Design review: an antibody Fv against a Paenibacillus KTSC domain-containing protein

The target was a KTSC domain-containing protein from Paenibacillus, possibly one domain of it: MLVPVESKQIAFCSYNEGESSLYLYYHTGDVAIFSSIGKTDYQSIIDSPNRYDTLMMIMKKSHTCAEIDPNFPELRMD

The starting Fv, with its heavy chain (HC) and light chain (LC) each numbered sequentially: VH: EVQLVESGGGLVKPGGSLKLSCAASGFTFSDYGMSWVRQTPEKRLEWVAMINSSGSSIYYPDSVKGRFTISRDNAKNTLYLQMSSLRSEDTAMYYCARDYVPFLFQYWGQGTLVTVSA VL: DIQMTQSPASQSASLGESVTITCLASQTTSDLIAWYQQKPGKSPQLLIYAVSYLEDGVPSRFSGSGSGTKFSFKISSLQAEDFVSYYCQQGDLSSVTFGGGTKLEIK

This is the structural model for those sequences.
């Protein structure tokens, strides 16, 4: 399921529970994939009134593994 | 206003080549992924190519892979489609599109007609 | 490749009625589902993206729903300008396919 993030850079996110992977869809035409994202962390993103800020906090907290598709740019903050 | 204006269409013989251009205005071109989508005489819509904002990621369906090349010049706000080894089934109206995300075509140009005929 | 079977190919209706257009995917797809309107002689216009989100400026009489393999597009209270063609589209990361289209004609 695609969930709006409603930011200048990121349009949607989705979560693959079987992979524990978070997918980020960018207006640039890029898709970033973050592995080892727990269901609880994903749930906090979709329940947040500011999904972009919550997403950034979770990615920073994770510290462990952000596999970005080699063709995707790194996240940018406005 | 987002504006996309295609040009370069025309009549071409099978096996020939043609280069399409799309002039973009009304938005920061370098921030967006772009696509080419075509509409056949039978009114079928077919995605043809997609390029991300930097040009580092490029995608084609099997039907055009190896024959078509999408490119962009962000300094000129222009998207291109180089077509080669053209076939009669490539006859279509070719639209330039700005993607909302990969493969979601938010804004479309007016199209440029390509006719491949002996 | 995921095939999209759009039905009906043609539909007659009267002003003020409601119509529903359906797209069936050949296998389960992502929610990258869009609906486009195309007026005669014009390029397609995005109406609905991500299954159910209306593009800016699109009247609320247009709606979308569905998941998995079955997706629906509904127009409530048909207006004269709505009697044109409509296309669904799915966009999995690896493939992009459109439905065959539906021509909506005034009865």
């Amino acid at each position: 399921m695609l969930v709006p993030v409603e930011s200048k850079q990121i349009a949607f996110c989705s979560y693959n529970e079987g992979e524990s992977s978070l997918y980020l869809y960018y207006h640039t035409g890029d898709v970033a994939i973050f592995s080892s994202i727990g269901k609880t962390d994903y749930q906090s993103i979709i329940d947040s009134p500011n999904r972009y800020d919550t997403l950034m906090m979770i990615m920073k907290k994770s510290h462990t593994c952000a596999e970005i598709d080699p063709n995707f740019p790194e996240l940018r903050m406005d | 206003e987002v504006q996309l204006v295609e040009s370069g269409g025309g009549l071409v013989k099978p096996g020939g080549s043609l280069k399409l251009s799309c002039a973009a205005s009304g938005f920061t071109f370098s921030d967006y992924g772009m696509s080419w989508v075509r509409q056949t005489p039978e009114k079928r819509l077919e995605w043809v190519a997609m390029i991300n904002s930097s040009g580092s990621s490029i995608y084609y369906p099997d039907s055009v892979k190896g024959r078509f090349t999408i490119s962009r010049d962000n300094a000129k706000n222009t998207l291109y489609l180089q077509m080669s080894s053209l076939r009669s089934e490539d006859t279509a109206m070719y639209y330039c599109a700005r993607d909302y995300v990969p493969f979601l075509f938010q804004y479309w140009g007016q199209g440029t007609l390509v006719t491949v005929s002996a | 490749d995921i095939q999209m079977t759009q039905s009906p190919a043609s539909q007659s209706a009267s002003l003020g009625e409601s119509v529903t257009i359906t797209c069936l995917a050949s296998q389960t797809t992502s929610d990258l589902i869009a609906w486009y309107q195309q007026k005669p002689g014009k390029s397609p216009q995005l109406l609905i993206y991500a299954v159910s989100y209306l593009e800016d400026g699109v009247p609320s009489r247009f709606s979308g729903s569905g998941s998995g393999t079955k997706f629906s597009f509904k127009i409530s209270s048909l207006q004269a300008e709505d009697f044109v063609s409509y296309y669904c589209q799915q966009g999995d990361l690896s493939s992009v396919t459109f439905g065959g289209g539906t021509k909506l004609e005034i009865k």

All structures and binding outcomes here were predicted by computer, and none was measured at the bench.

The first step put serine in place of HC Gly33, isoleucine in place of HC Val101 and methionine in place of LC Tyr53. The starting design, the initial reference, had no reliable placement on the target, so their contacts were unknown. The variant lost predicted affinity. It could not be placed either, leaving no structural explanation.

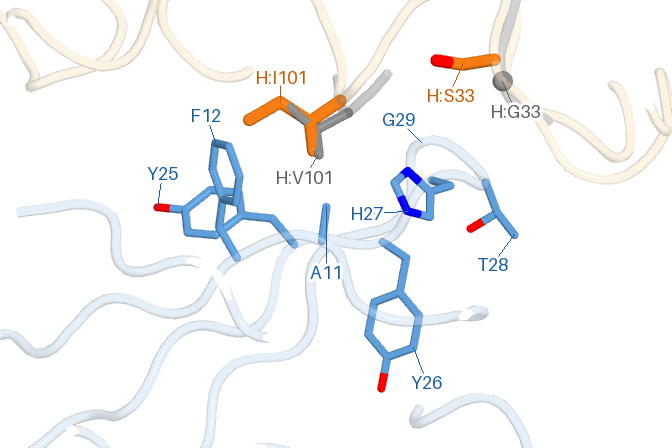
HC Gly33 to serine and Val101 to isoleucine near target Phe12, His27 and Thr28, with old side chains gray, new ones orange and the target blue. Throughout, dashed lines are the polar contacts of just the one model drawn; the text follows the consensus of the predictions, so the two can differ.

The next step tried glutamine in place of HC Asp31, arginine in place of HC Gly33 and valine in place of LC Leu93, none with known contacts. With these included, the binder was expected to underperform the reference. Its position again stayed uncertain, and no single mutation could be blamed.

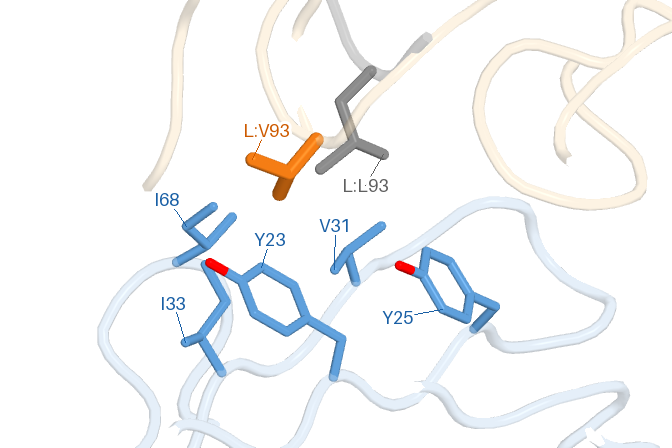
LC Leu93 to valine, with target Tyr23, Tyr25 and Val31.

Serine then went in place of HC Val101, a CDR-H3 residue with no established partner. The predicted affinity exceeded that of the reference, and the variant took over that role. The binder now settled into a defined position, with Ser101 against target Phe12. A small, unbranched side chain may have let the loop approach the ring more easily than valine or isoleucine did.

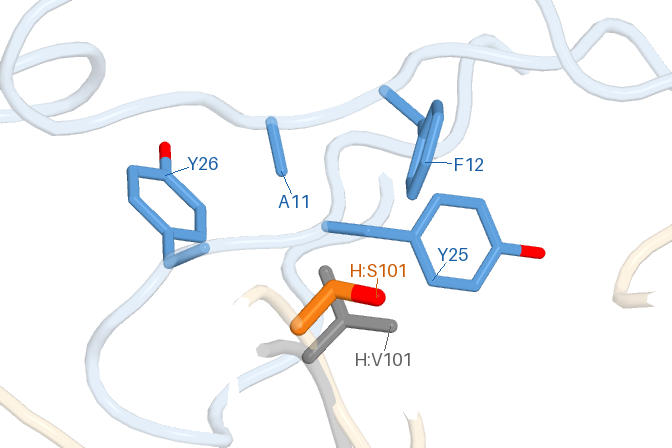
HC Val101 to serine, with target Ala11, Phe12 and Tyr26.

Isoleucine in place of HC Pro102, which lay against target Gly29, came with asparagine in place of LC Ser30, which had no consistent contact. The binder was now predicted to bind more readily, and both mutations were carried forward. Ile102 kept Gly29 and reached target Val31, while Asn30 grazed target Leu2. Added hydrophobic contact was a plausible reason, though the two effects were not separated.

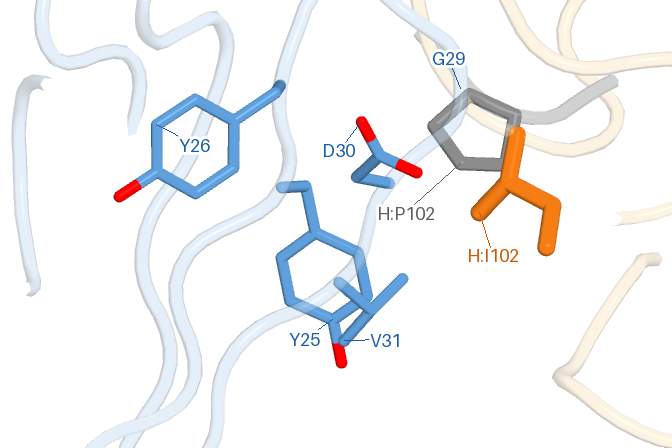
HC Pro102 to isoleucine, with target Tyr25, Gly29 and Val31.

Asparagine was tried in place of LC Tyr53, a CDR-L2 residue resting on target Pro4. This variant lost affinity in the model. Asn53 only brushed the proline, and a new hydrogen bond from HC Ser101 to the backbone of target Tyr26 did not compensate. Aromatic rings stack well on proline, and the short amide probably could not replace that surface.

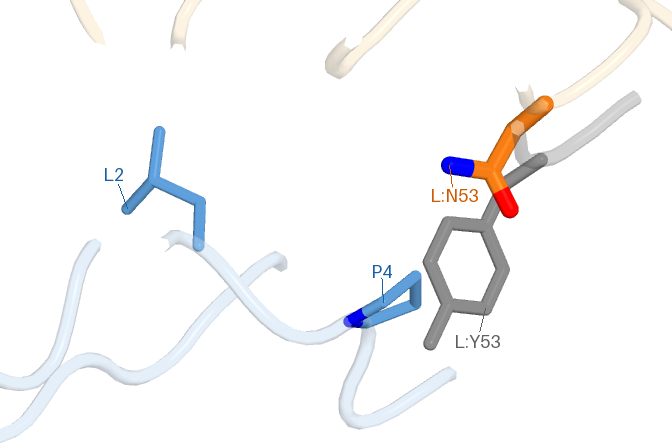
LC Tyr53 to asparagine, with target Leu2 and Pro4.

The following step put asparagine in place of HC Gly33 and lysine in place of HC Tyr100. Gly33 made backbone-to-backbone hydrogen bonds with target His27 and Thr28. Tyr100 lay against target Ala11, Phe12 and His27, and its backbone hydrogen-bonded to His27. With this pair, the binder was expected to fall far short of the reference. It no longer had a reliable placement. A side chain at 33 may have crowded the backbone pairing, or lysine may have been a poor substitute for a ring on a largely nonpolar patch.

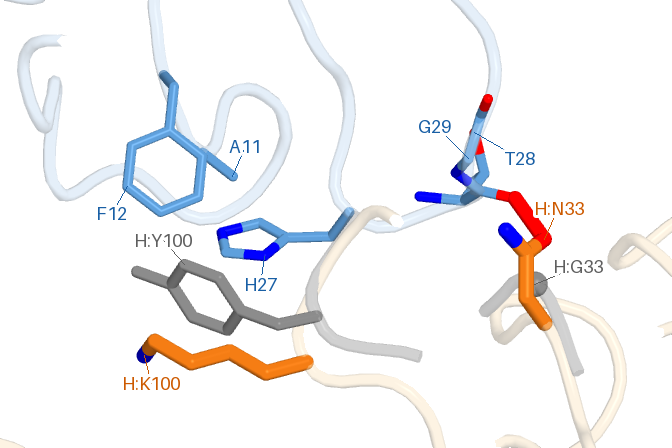
HC Tyr100 to lysine and Gly33 to asparagine, with target Ala11, Phe12, His27 and Thr28.

Next came aspartate in place of HC Tyr32, which leaned on target His27, and isoleucine in place of LC Asn30, which grazed target Leu2. The computed affinity trailed the reference by a wide margin. The binding position became uncertain. Putting a charge where a ring had been could have been costly, but the isoleucine might equally have disturbed CDR-L1.

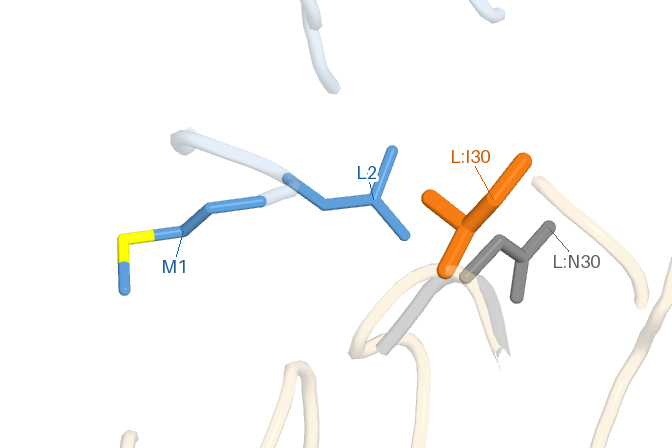
LC Asn30 to isoleucine, overlaid on the earlier pose, with target Met1 and Leu2.

One step combined phenylalanine in place of HC Tyr100, glycine in place of LC Ala50 and isoleucine in place of LC Leu93. Tyr100 covered target Ala11, Phe12 and His27, Ala50 also met Phe12, and Leu93 just reached target Val31. The binder was predicted to bind much less readily. No dependable pose remained. Although each change was modest, losing a hydroxyl and a methyl together may have loosened the fit around Phe12.

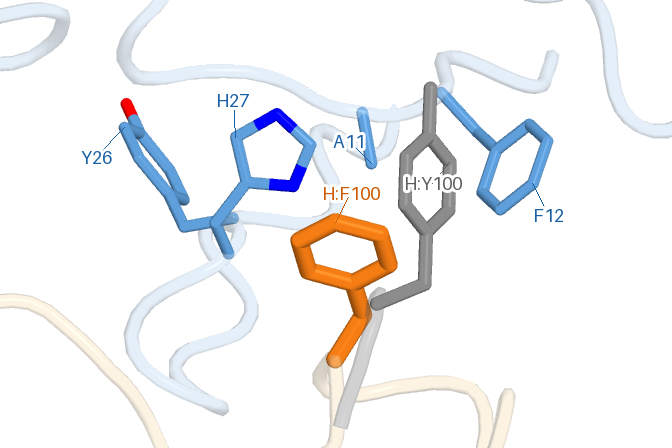
HC Tyr100 to phenylalanine, overlaid on the earlier pose, with target Ala11, Phe12 and His27.

Histidine then went in place of HC Gly33, tyrosine in place of HC Asn52 and arginine in place of LC Tyr49. Gly33 paired with the backbone of target His27 and Thr28, Asn52 touched target Gly29 and hydrogen-bonded to target Asp30, and Tyr49, a framework residue, lay on target Phe12. The variant lost a great deal of predicted affinity. It could not be placed with confidence. Extra bulk against the target loop and a charge beside Phe12 were both plausible causes.

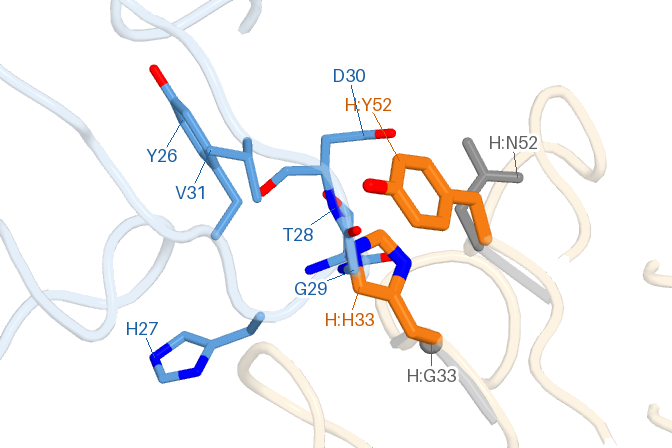
HC Asn52 to tyrosine and Gly33 to histidine, overlaid on the earlier pose, with target His27 through Asp30.

Another step tried tyrosine in place of HC Ser57, isoleucine in place of HC Leu104 and phenylalanine in place of LC Leu93. Ser57 had no lasting contact, Leu104 sat on target Phe12, and Leu93 skimmed target Val31. With these included, the binder was expected to underperform the reference. Tyr57 hydrogen-bonded to the backbone of target Asp69, Pro70 and Asn71 and lay against the latter two, Phe93 met target Leu75, and Ile104 kept Phe12. However, HC Met50 lost target Gly29 and HC Ile102 lost Val31. The new outlying contacts seemed to come at the expense of central ones.

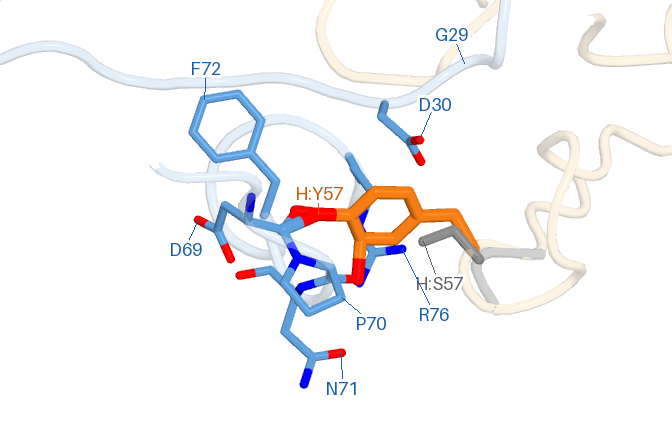
HC Ser57 to tyrosine, with the old binder overlaid on the new pose, beside target Asp69, Pro70 and Asn71.

Threonine in place of HC Ile58, which had no regular target contact, was paired with proline in place of HC Ile102, which touched target Gly29 and Val31. The modelled affinity trailed that of the reference. Thr58 stayed clear of the target, while Pro102 kept both partners and added Tyr25, so the contacts did not explain the loss. The result was consistent with a preference for isoleucine at 102, without isolating it.

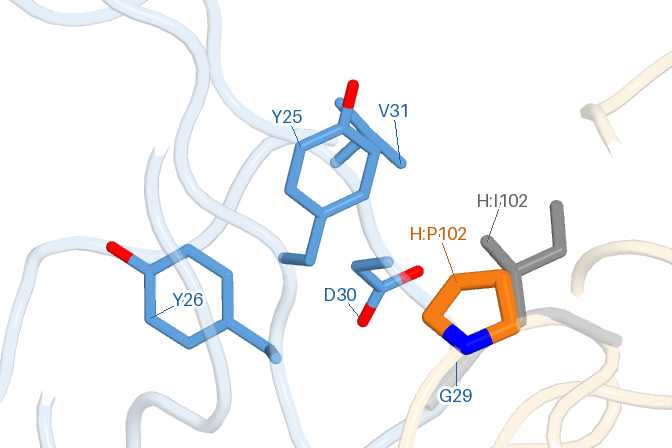
HC Ile102 to proline, with target Tyr25, Gly29 and Val31.

Isoleucine went in place of HC Gly33, alanine in place of HC Asn52 and serine in place of LC Asn30. The old residues had, respectively, paired with the backbone of target His27 and Thr28, met target Gly29 and Asp30, and brushed target Leu2. The binder was now predicted to bind far less readily. Its placement became unreliable. Alanine could not make the side-chain hydrogen bond to Asp30, and crowding at 33 was again a suspect.

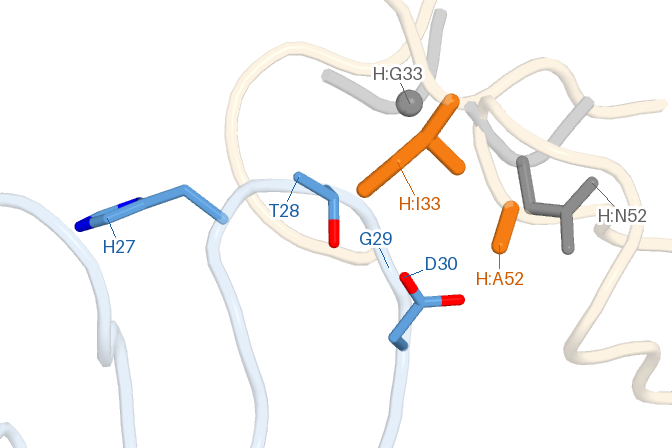
HC Gly33 to isoleucine and Asn52 to alanine, with target His27 through Asp30.

Threonine was then tried alone in place of HC Asp99, which made only glancing contact with target His27. The variant lost predicted affinity. Thr99 touched His27 just as lightly, so any cause probably lay elsewhere, perhaps in the shape of CDR-H3.

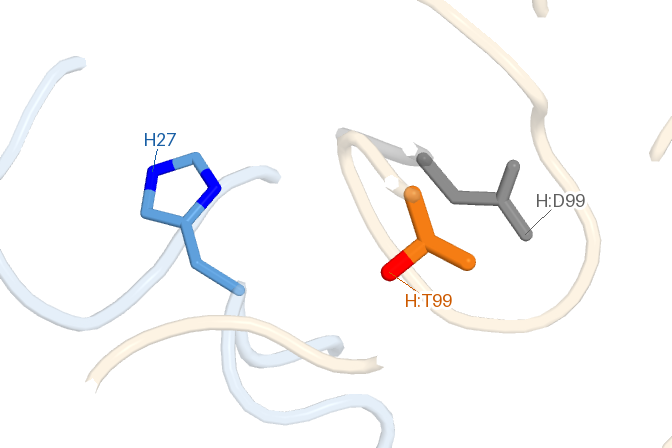
HC Asp99 to threonine, with target His27.

Asparagine in place of HC Tyr32, which rested on target His27, came with phenylalanine in place of LC Tyr53, which rested on target Pro4. With both included, the binder was expected to do far worse than the reference. No trustworthy pose emerged. Phenylalanine kept a ring for Pro4 but lacked the hydroxyl, and asparagine gave up the ring at His27; this step could not tell the two apart.

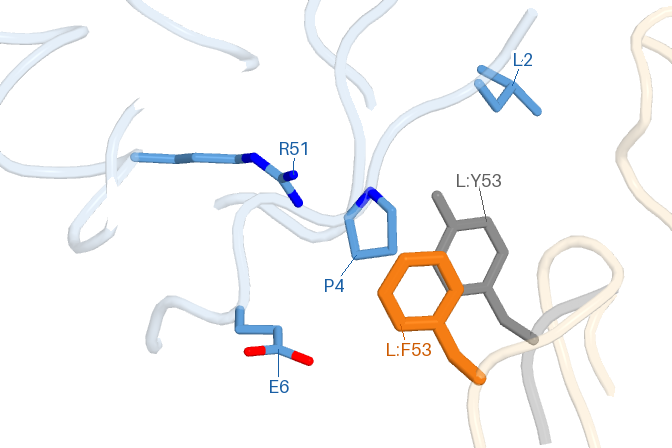
LC Tyr53 to phenylalanine, with target Leu2, Pro4, Glu6 and Arg51.

Asparagine in place of HC Tyr32 was also tried with alanine in place of HC Ser53 and asparagine in place of HC Asp99. Tyr32 leaned on target His27, Asp99 grazed it, and Ser53 lay against target Thr28 with a backbone-to-backbone hydrogen bond. The predicted affinity far exceeded that of the reference, and this variant replaced it. Asn32 lightly touched His27 and Thr28, while Ala53 and Asn99 kept their predecessors' contacts. HC Ile102 gained target Tyr25, and both it and HC Asn52 left target Gly29. These small shifts did not explain so large a gain, though removing a charge at 99 may have helped. Since Asn32 was tolerated here, suspicion for the previous step shifted toward LC Phe53 or that combination.

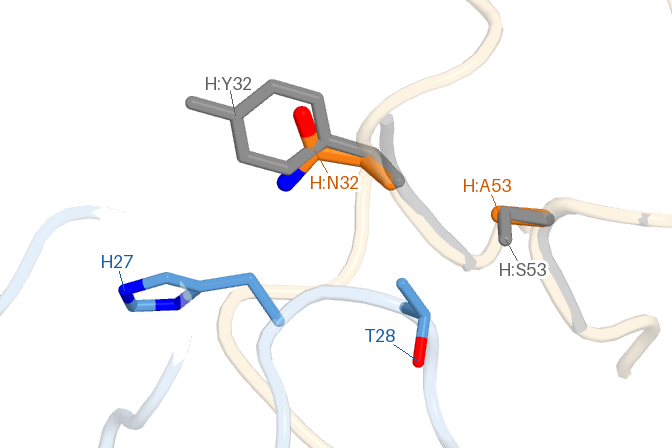
HC Ser53 to alanine and Tyr32 to asparagine, with target His27 and Thr28.

Serine was tried in place of HC Asn99, which just reached target His27. The binder was now predicted to bind much less readily. Ser99 kept that faint contact and LC Ala50 gained target Leu2, so the contacts gave no reason. Threonine had also fallen short here, suggesting that the longer side chains of aspartate and asparagine supported the loop better than a short hydroxyl did.

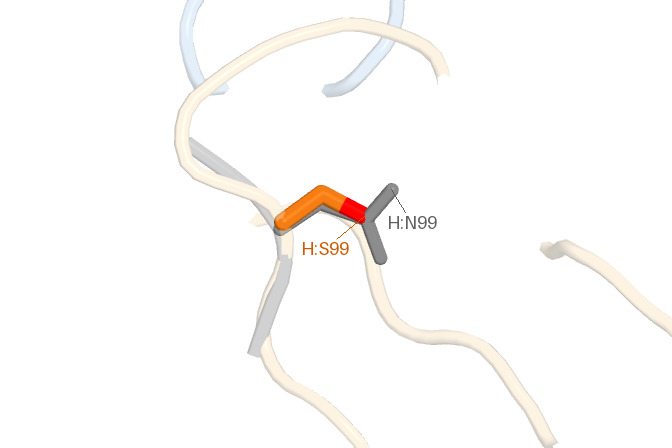
HC Asn99 to serine, with no target residue close enough to be drawn.

The best design overall carried HC Asn32, Ala53, Asn99, Ser101 and Ile102 with LC Asn30. It had a confidently modelled interface and was predicted to bind far better than the start: VH: EVQLVESGGGLVKPGGSLKLSCAASGFTFSDNGMSWVRQTPEKRLEWVAMINASGSSIYYPDSVKGRFTISRDNAKNTLYLQMSSLRSEDTAMYYCARNYSIFLFQYWGQGTLVTVSA VL: DIQMTQSPASQSASLGESVTITCLASQTTNDLIAWYQQKPGKSPQLLIYAVSYLEDGVPSRFSGSGSGTKFSFKISSLQAEDFVSYYCQQGDLSSVTFGGGTKLEIK

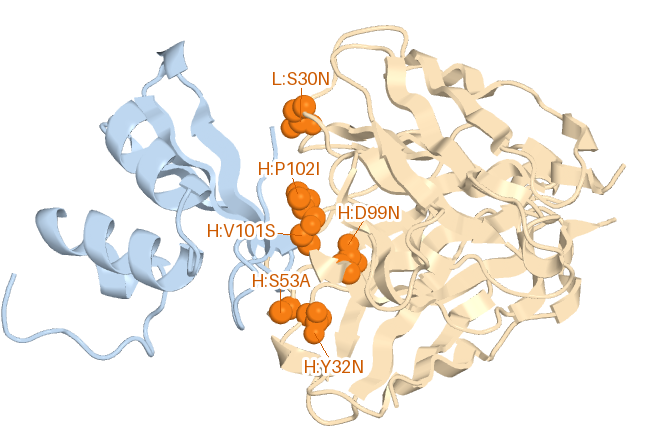
The final complex, with the target pale blue, the binder pale orange and side chains that differ from the start as orange spheres.

The predictions favored a binder that surrounded target Phe12 while pairing with the backbone of the neighboring loop. Around Phe12, they favored tyrosines at HC 100 and LC 49, leucine at HC 104, and small residues at HC Ser101 and LC Ala50. Along the loop, HC Gly33 and Ala53 supplied backbone hydrogen bonds at target His27 and Thr28, HC Met50 covered target Gly29, and HC Asn52 offered an amide to target Asp30. Hydrophobic HC Ile102 and LC Leu93 covered target Tyr25 and Val31, with Leu93 also reaching Tyr23. LC Tyr53 provided a ring for target Pro4, and LC Asp31 lay against target Met1.

The clearest evidence, from single mutations, favored serine over valine at HC 101, tyrosine over asparagine at LC 53, and avoiding serine or threonine at HC 99 despite its slight contact. Combined mutations argued more tentatively against any side chain at HC 33, positive charges beside Phe12, and large aromatics that reached outlying sites while central contacts slipped.